# Changing a minibinder against a Paracoccaceae phage tail assembly protein

Target, a phage tail assembly protein from Paracoccaceae: MAQVLLSRPILRGKTEIAALTLREPGAGEMRGLKLFDILQMDVSALIRLIPRISDPGLSEAEVAGLGPADIAKLGVAVVGFFDGAALTGPDTPTT

Starting binder: SEEERVRIFRRALRLLIIVFREENGIFREAEGEEEEAEEEEAVMRWLRRRLPRLGRIYYRRYREYRRAVEEEEEEQ

Predicted starting complex, target first:
């Protein structure tokens, strides 16, 4: 689990979302996404992934509306889930 | 392509700089190429501490990025 504090809260009517908790993505949440794109912090990939793993849950439109600082913080948090895995071994695919 | 990889990394690097500045309380932007390069190196060192394995991979991509930038400057 990773907590991310937003520099600019997300507004839902009268409610403000100022922090998100992200869980480690499972295979289901990675469906349709390329790990390479996530590791490069591709914004389009993050917009698709974040809604699947955030608490409170977000829409793609809400993630797409984040400022650069907030999307960057989410990107680094997501990438951090993969650092301890064997995915960095000698057989890492190149693209 | 090499050019595409450099472009992709440049965008990722900009995001990494933003997080680095926020975590380290840095609110002013680097001015000039020398300060920018120094900050980029600091970001790479910070990333390697934060992500020991992926940071090494990112640093290799950073070296490729720097080589491409330096080659472009020499052509002028």
């Amino acid at each position: 689990m990773a907590q991310v504090l937003l520099s600019r809260p997300i507004l839902r009517g009268k409610t403000e979302i100022a922090a998100l908790t992200l869980r480690e993505p499972g295979a289901g949440e990675m469906r349709g996404l390329k790990l390479f794109d996530i590791l490069q912090m591709d914004v389009s990939a993050l917009i698709r992934l974040i809604p699947r793993i955030s608490d409170p849950g977000l829409s793609e439109a809400e993630v797409a509306g984040l400022g650069p600082a907030d999307i960057a913080k989410l990107g680094v948090a997501v990438v951090g889930f993969f650092d301890g895995a064997a995915l960095t071994g000698p057989d890492t695919p190149t693209t | 392509s090499e050019e595409e990889r450099v472009r992709i990394f440049r965008r990722a690097l900009r995001l990494l700089i933003i997080v680095f500045r926020e975590e380290n309380g840095i609110f002013r932007e680097a001015e000039g190429e020398e300060e920018e390069a120094e900050e980029e190196e600091a970001v790479m060192r910070w990333l390697r501490r934060r992500l020991p394995r992926l940071g090494r991979i990112y640093y290799r991509r950073y070296r490729e990025y720097r080589r491409a930038v330096e080659e472009e400057e020499e052509e002028q």

Every structure and binding effect described here was predicted by computation, not measured.

## 1. L54P

Binder Leu54, in helix 3, packed against target Leu39, Val79, Phe82 and Asp83, and its backbone hydrogen-bonded to Asp83. Engineered into the starting design, L54P was predicted to loosen binding. Proline touched Val79, Asp83 and Leu87 but lost the hydrogen bond, probably because it has no backbone NH to donate.

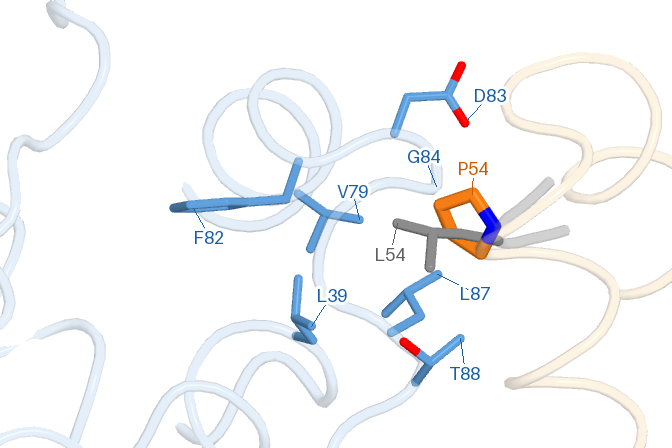
L54P near target Leu39, Val79 and Asp83, with the old side chain gray, the new one orange and target residues blue. Only one of the repeated predictions is pictured each time, with dashes for its possible hydrogen bonds; only those that persist from model to model count as bonds in the text.

## 2. I18A and L54Y

This mutant changed Leu54 along with Ile18, a helix 1 residue resting on target Ala69. Taken together, the changes appeared to disfavor predicted binding strongly. No reliable bound structure emerged. Alanine may have removed useful packing, or tyrosine may have been too bulky, but the two effects could not be separated.

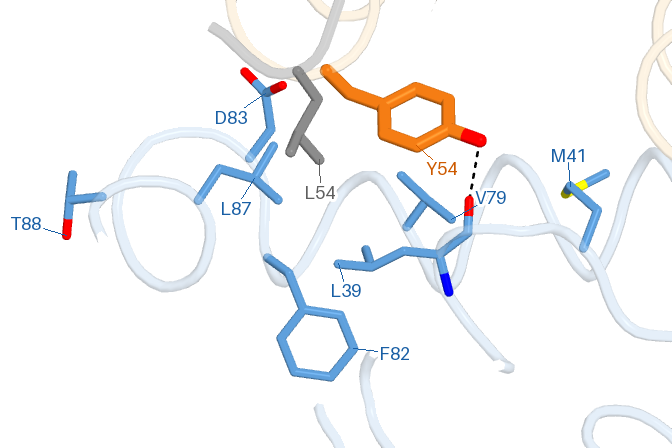
L54Y with target Leu39, Val79, Phe82 and Asp83.

## 3. I8R

Binder Ile8, in helix 1, lay against target Gln40. With I8R made, binding was expected to be better, and this became the best design so far. Arginine only grazed target Phe36, Asp37 and Gln40, so direct contacts hardly explained the gain. A positive charge near acidic Asp37 may have helped.

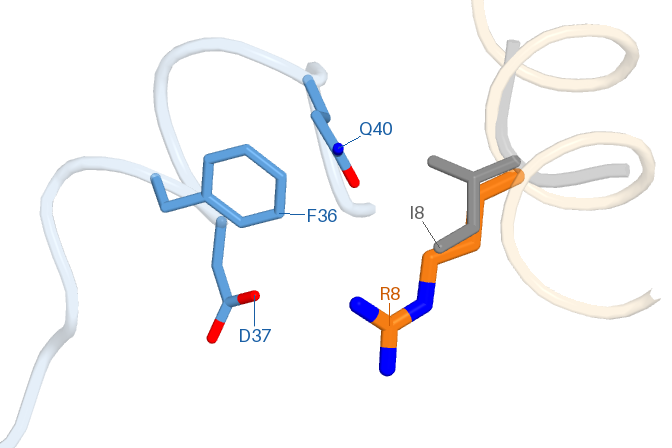
I8R beside target Phe36, Asp37 and Gln40.

## 4. L16Y

Leu16, also in the binder's helix 1, touched target Met41. Introduced into the best design so far, L16Y left predicted binding about the same and was not kept. Tyrosine held on to Met41 and also reached Val76, suggesting room for a ring but little reward for it.

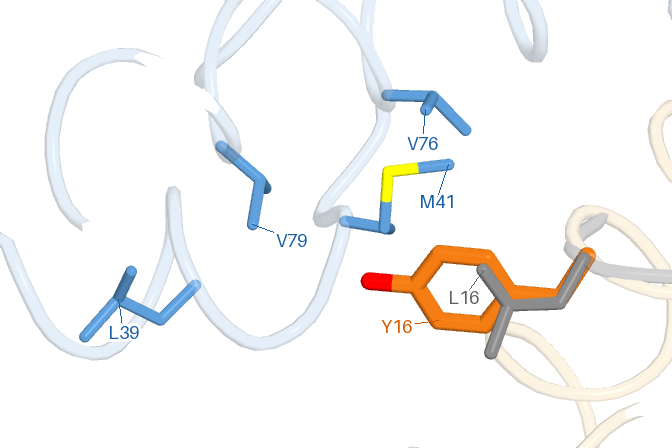
L16Y near target Met41 and Val76.

## 5. I18L and L51G

Binder Ile18 now contacted target Pro68, Ala69 and Ala72, while Leu51, in the loop before helix 3, met Gly80 and Asp83. As a pair, I18L and L51G appeared to disfavor binding heavily in the prediction. Leu18 retained only Pro68, and Gly51 scarcely reached Asp83. Lost packing at either site, or a floppier loop, could have been responsible.

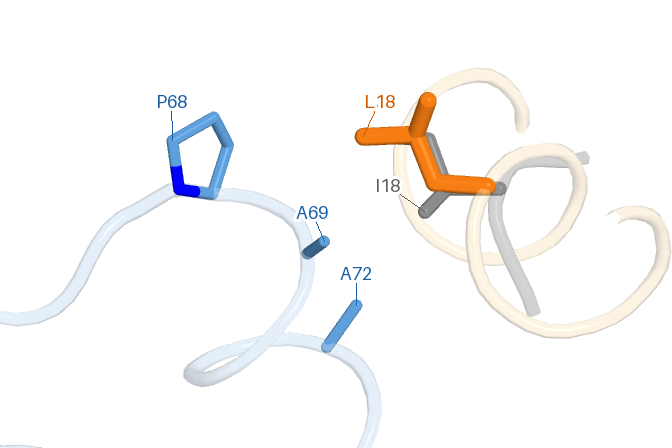
I18L with target Pro68, Ala69 and Ala72.

## 6. Y58I

Binder Tyr58, in helix 3, hydrogen-bonded to the backbone of target Leu39. With Y58I in place, binding was expected to be far poorer. Isoleucine made no lasting contact with the target, presumably because it is shorter and has no hydroxyl to offer that backbone.

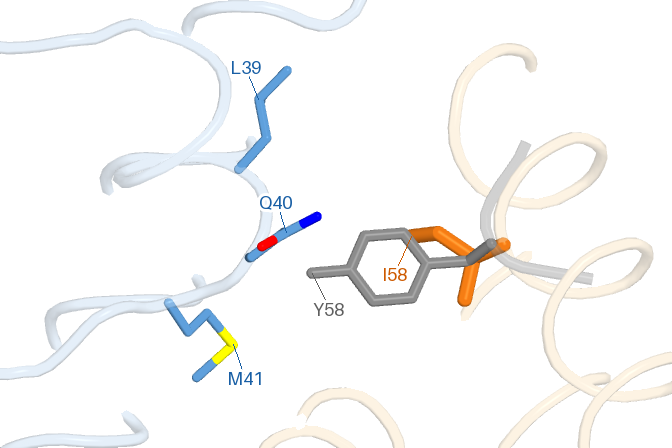
Y58I near target Leu39, Gln40 and Met41.

## 7. P52R

Pro52, at the start of the binder's helix 3, only brushed target Asp83. Built into the best design so far, P52R weakened predicted binding. Arg52 gained a backbone hydrogen bond to Asp83, so the contacts did not explain the loss. Proline's rigidity may have helped set up the start of the helix.

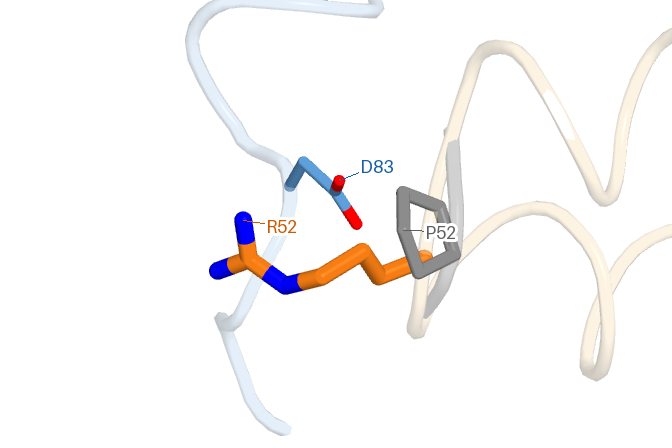
P52R beside target Asp83, with the old binder laid onto the new pose.

## 8. R53Y

Binder Arg53 packed against target Asp83 and Ala86 and made a backbone hydrogen bond to Asp83. Taken on its own, R53Y appeared neutral for predicted binding and was set aside. Tyrosine shifted its packing to Leu87 but kept the hydrogen bond, which likely mattered more than the side chain.

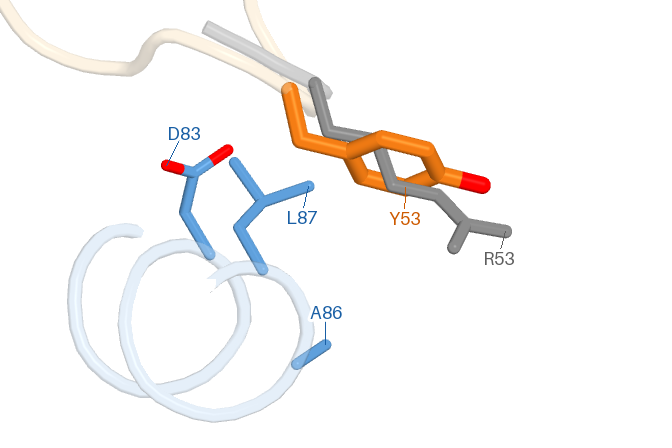
R53Y with target Asp83, Ala86 and Leu87.

## 9. E70A

Glu70, far along the binder's helix 3, had no persistent target contact. With E70A made, binding was expected to be comparable, and the change was not carried forward. Alanine also stayed clear of the target, as fits a position outside the interface.

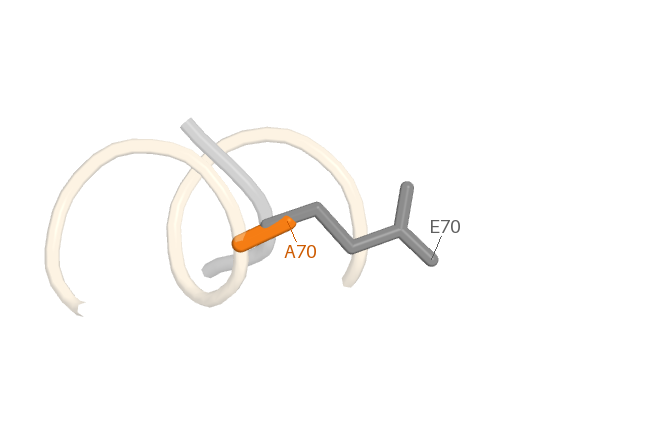
E70A, with no target residue close enough to draw.

## 10. R61M

Binder Arg61, one helical turn beyond Tyr58, made no stable contact with the target. Engineered in alongside I8R, R61M tightened predicted binding and gave a new best design so far. Methionine packed against target Phe36, and a flexible, nonpolar side chain plausibly suited that ring better than a charged one. Binder Arg8 and Ala12 also settled against target Gln40, with Ala12 reaching Met41, although binder Leu16 and Arg50 lost contacts.

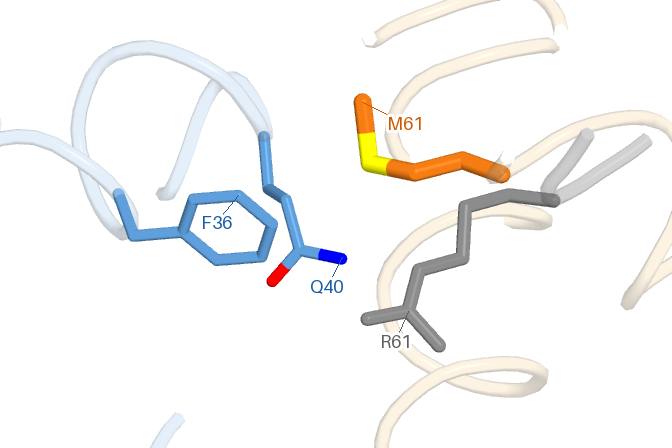
R61M beside target Phe36 and Gln40.

## 11. L51E and I57P

Binder Leu51 sat against target Val79 and Asp83, while Ile57, in helix 3, had no consistent contact. Together, L51E and I57P appeared to disfavor computed binding severely, and the complex could not be modelled with confidence. Glutamate might have repelled Asp83, and proline might have broken the helix. Either could have been enough.

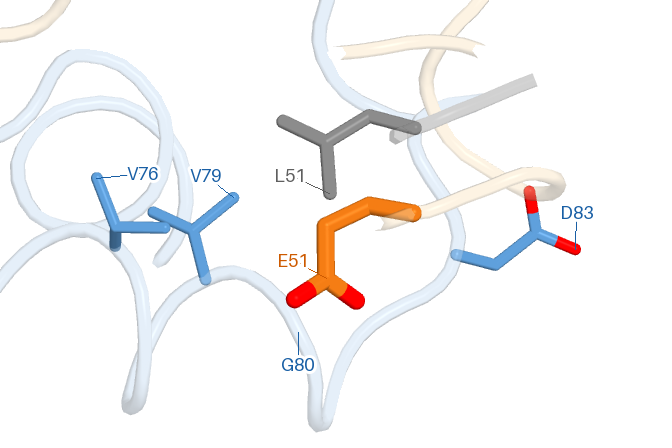
L51E near target Val79, Gly80 and Asp83.

## 12. R8W

By now, binder Arg8 formed a salt bridge with target Asp37 and both packed against and hydrogen-bonded to Gln40. With R8W made, binding was expected to be much poorer. Tryptophan kept only the Gln40 packing, and binder Ala12 came away from Gln40 and Met41. A large neutral ring apparently could not replace arginine's polar interactions.

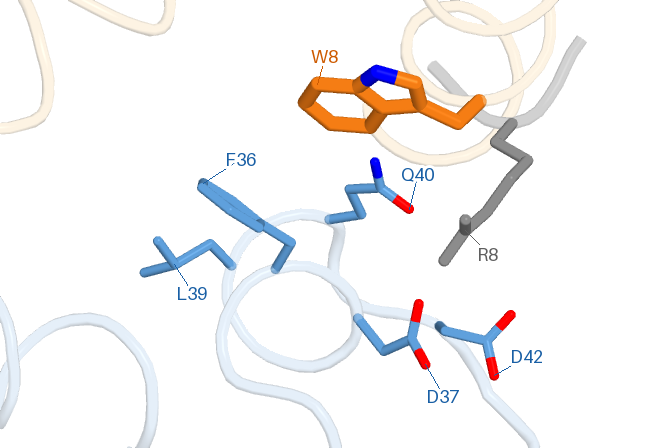
R8W with target Phe36, Asp37 and Gln40.

## 13. R8Y and R53Y

This mutant replaced binder Arg8, the partner of target Asp37 and Gln40, and Arg53, which contacted Asp83 and Ala86. Placed in the best design so far, the pair sharply loosened predicted binding. Tyr8 packed against Phe36 and Gln40 without the salt bridge, while Tyr53 kept its backbone bond to Asp83. R8Y was the likelier cause, since R53Y alone had been neutral, albeit in an earlier design.

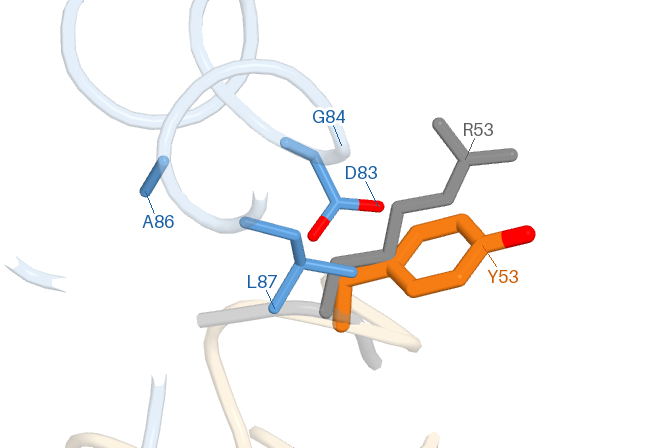
R53Y near target Asp83, Gly84 and Ala86.

## 14. Y58F

Binder Tyr58 packed against target Leu39 and Val79 and hydrogen-bonded to the Leu39 backbone. By itself, Y58F appeared to disfavor predicted binding strongly. Phenylalanine still touched Val79 but lost both interactions with Leu39. As only the hydroxyl was removed, this result and Y58I pointed to that hydrogen bond as an anchor.

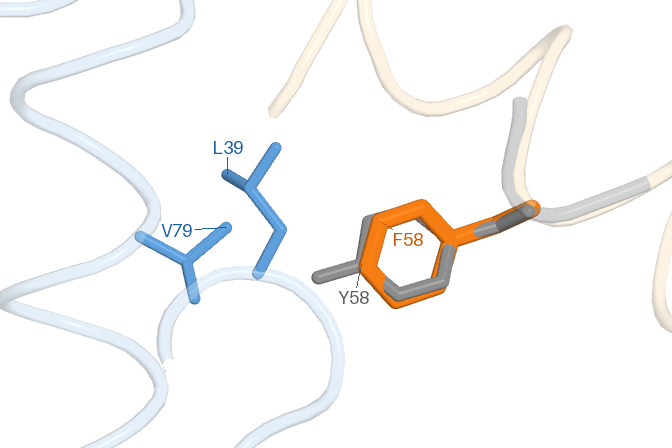
Y58F beside target Leu39 and Val79.

## 15. L54A and E72L

Binder Leu54 still contacted target Leu39, Val79, Phe82 and Asp83, whereas Glu72, late in helix 3, had no regular partner on the target. With L54A and E72L made, binding was expected to be better, and both entered the best design so far. Ala54 kept only the backbone bond to Asp83, and Leu72 stayed off the target. The contacts did not account for the gain, and neither change was tested alone, but leucine's packing at position 54 seemed dispensable.

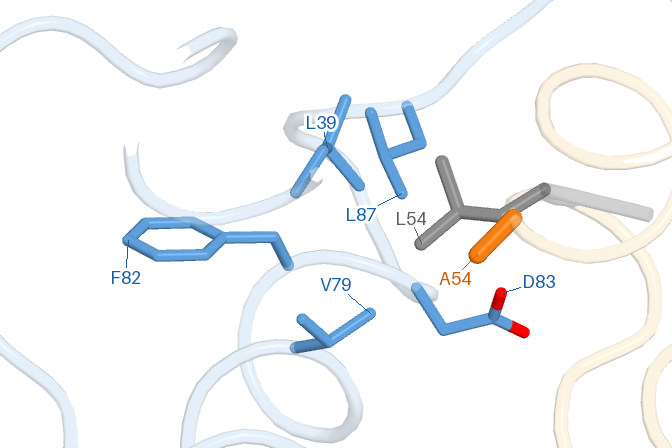
L54A with target Leu39, Val79, Phe82 and Asp83.

## 16. A54I and M61Q

Binder Ala54 made its backbone bond to target Asp83, and Met61 packed against Phe36 and Gln40. Engineered into the best design so far, A54I and M61Q roughly preserved predicted binding and were not kept. Ile54 retained the bond and added packing on Val79 and Asp83, while Gln61 traded packing for a hydrogen bond to Gln40. Both changes may have been tolerated, or their effects may have cancelled.

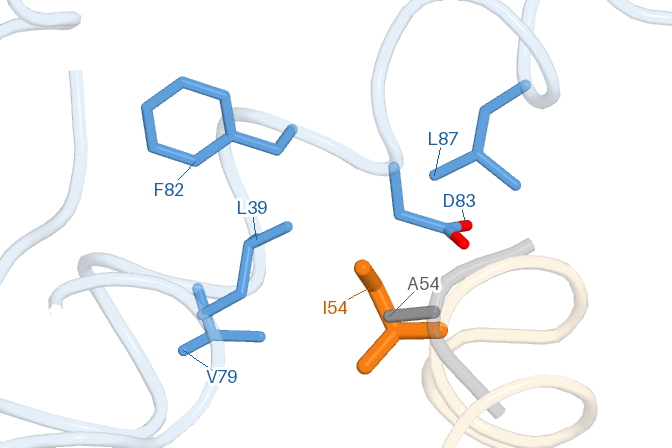
A54I near target Val79, Phe82 and Asp83.

## The best design and what this target wants

The best design overall was mutant 15, carrying I8R, L54A, R61M and E72L. Its interface was modelled confidently, and its predicted binding was far better than that of the starting design.

Final binder: SEEERVRRFRRALRLLIIVFREENGIFREAEGEEEEAEEEEAVMRWLRRRLPRAGRIYYRMYREYRRAVEELEEEQ

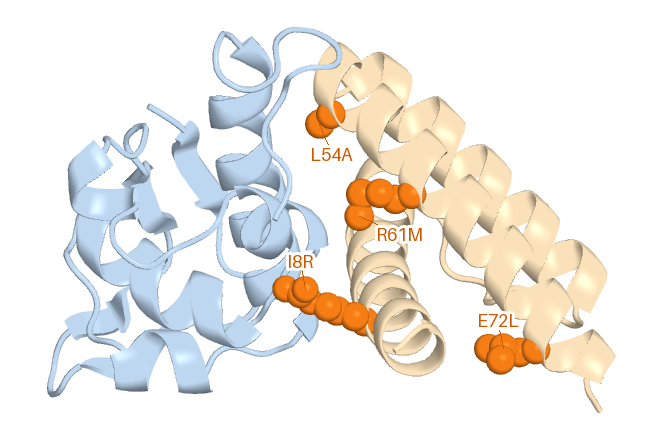
The final complex, with the target pale blue, the binder pale orange and side chains that differ from the start as orange spheres.

The predictions favored three polar anchors on the binder: arginine at position 8 for target Asp37, tyrosine at 58 for the Leu39 backbone, and backbone hydrogen bonds from 53 and 54 to Asp83. Position 53 accepted arginine or tyrosine, and 54 seemed to accept small or aliphatic side chains. At 61, facing target Phe36 and Gln40, methionine was favored over arginine, and glutamine remained a possibility.

Around these anchors, binder Ala12, Leu15, Ile18 and Val19 covered target Met41, Ala69, Ala72 and Val76, and Glu22 paired with Lys73. Binder Leu51 and Ile57 rested on target Val79 and Leu87. These residues were never varied alone, so keeping their chemistry is the cautious choice.

The predictions argued against aromatic rings at binder position 8, proline at 54, arginine in place of Pro52, and any loss of the Tyr58 hydroxyl.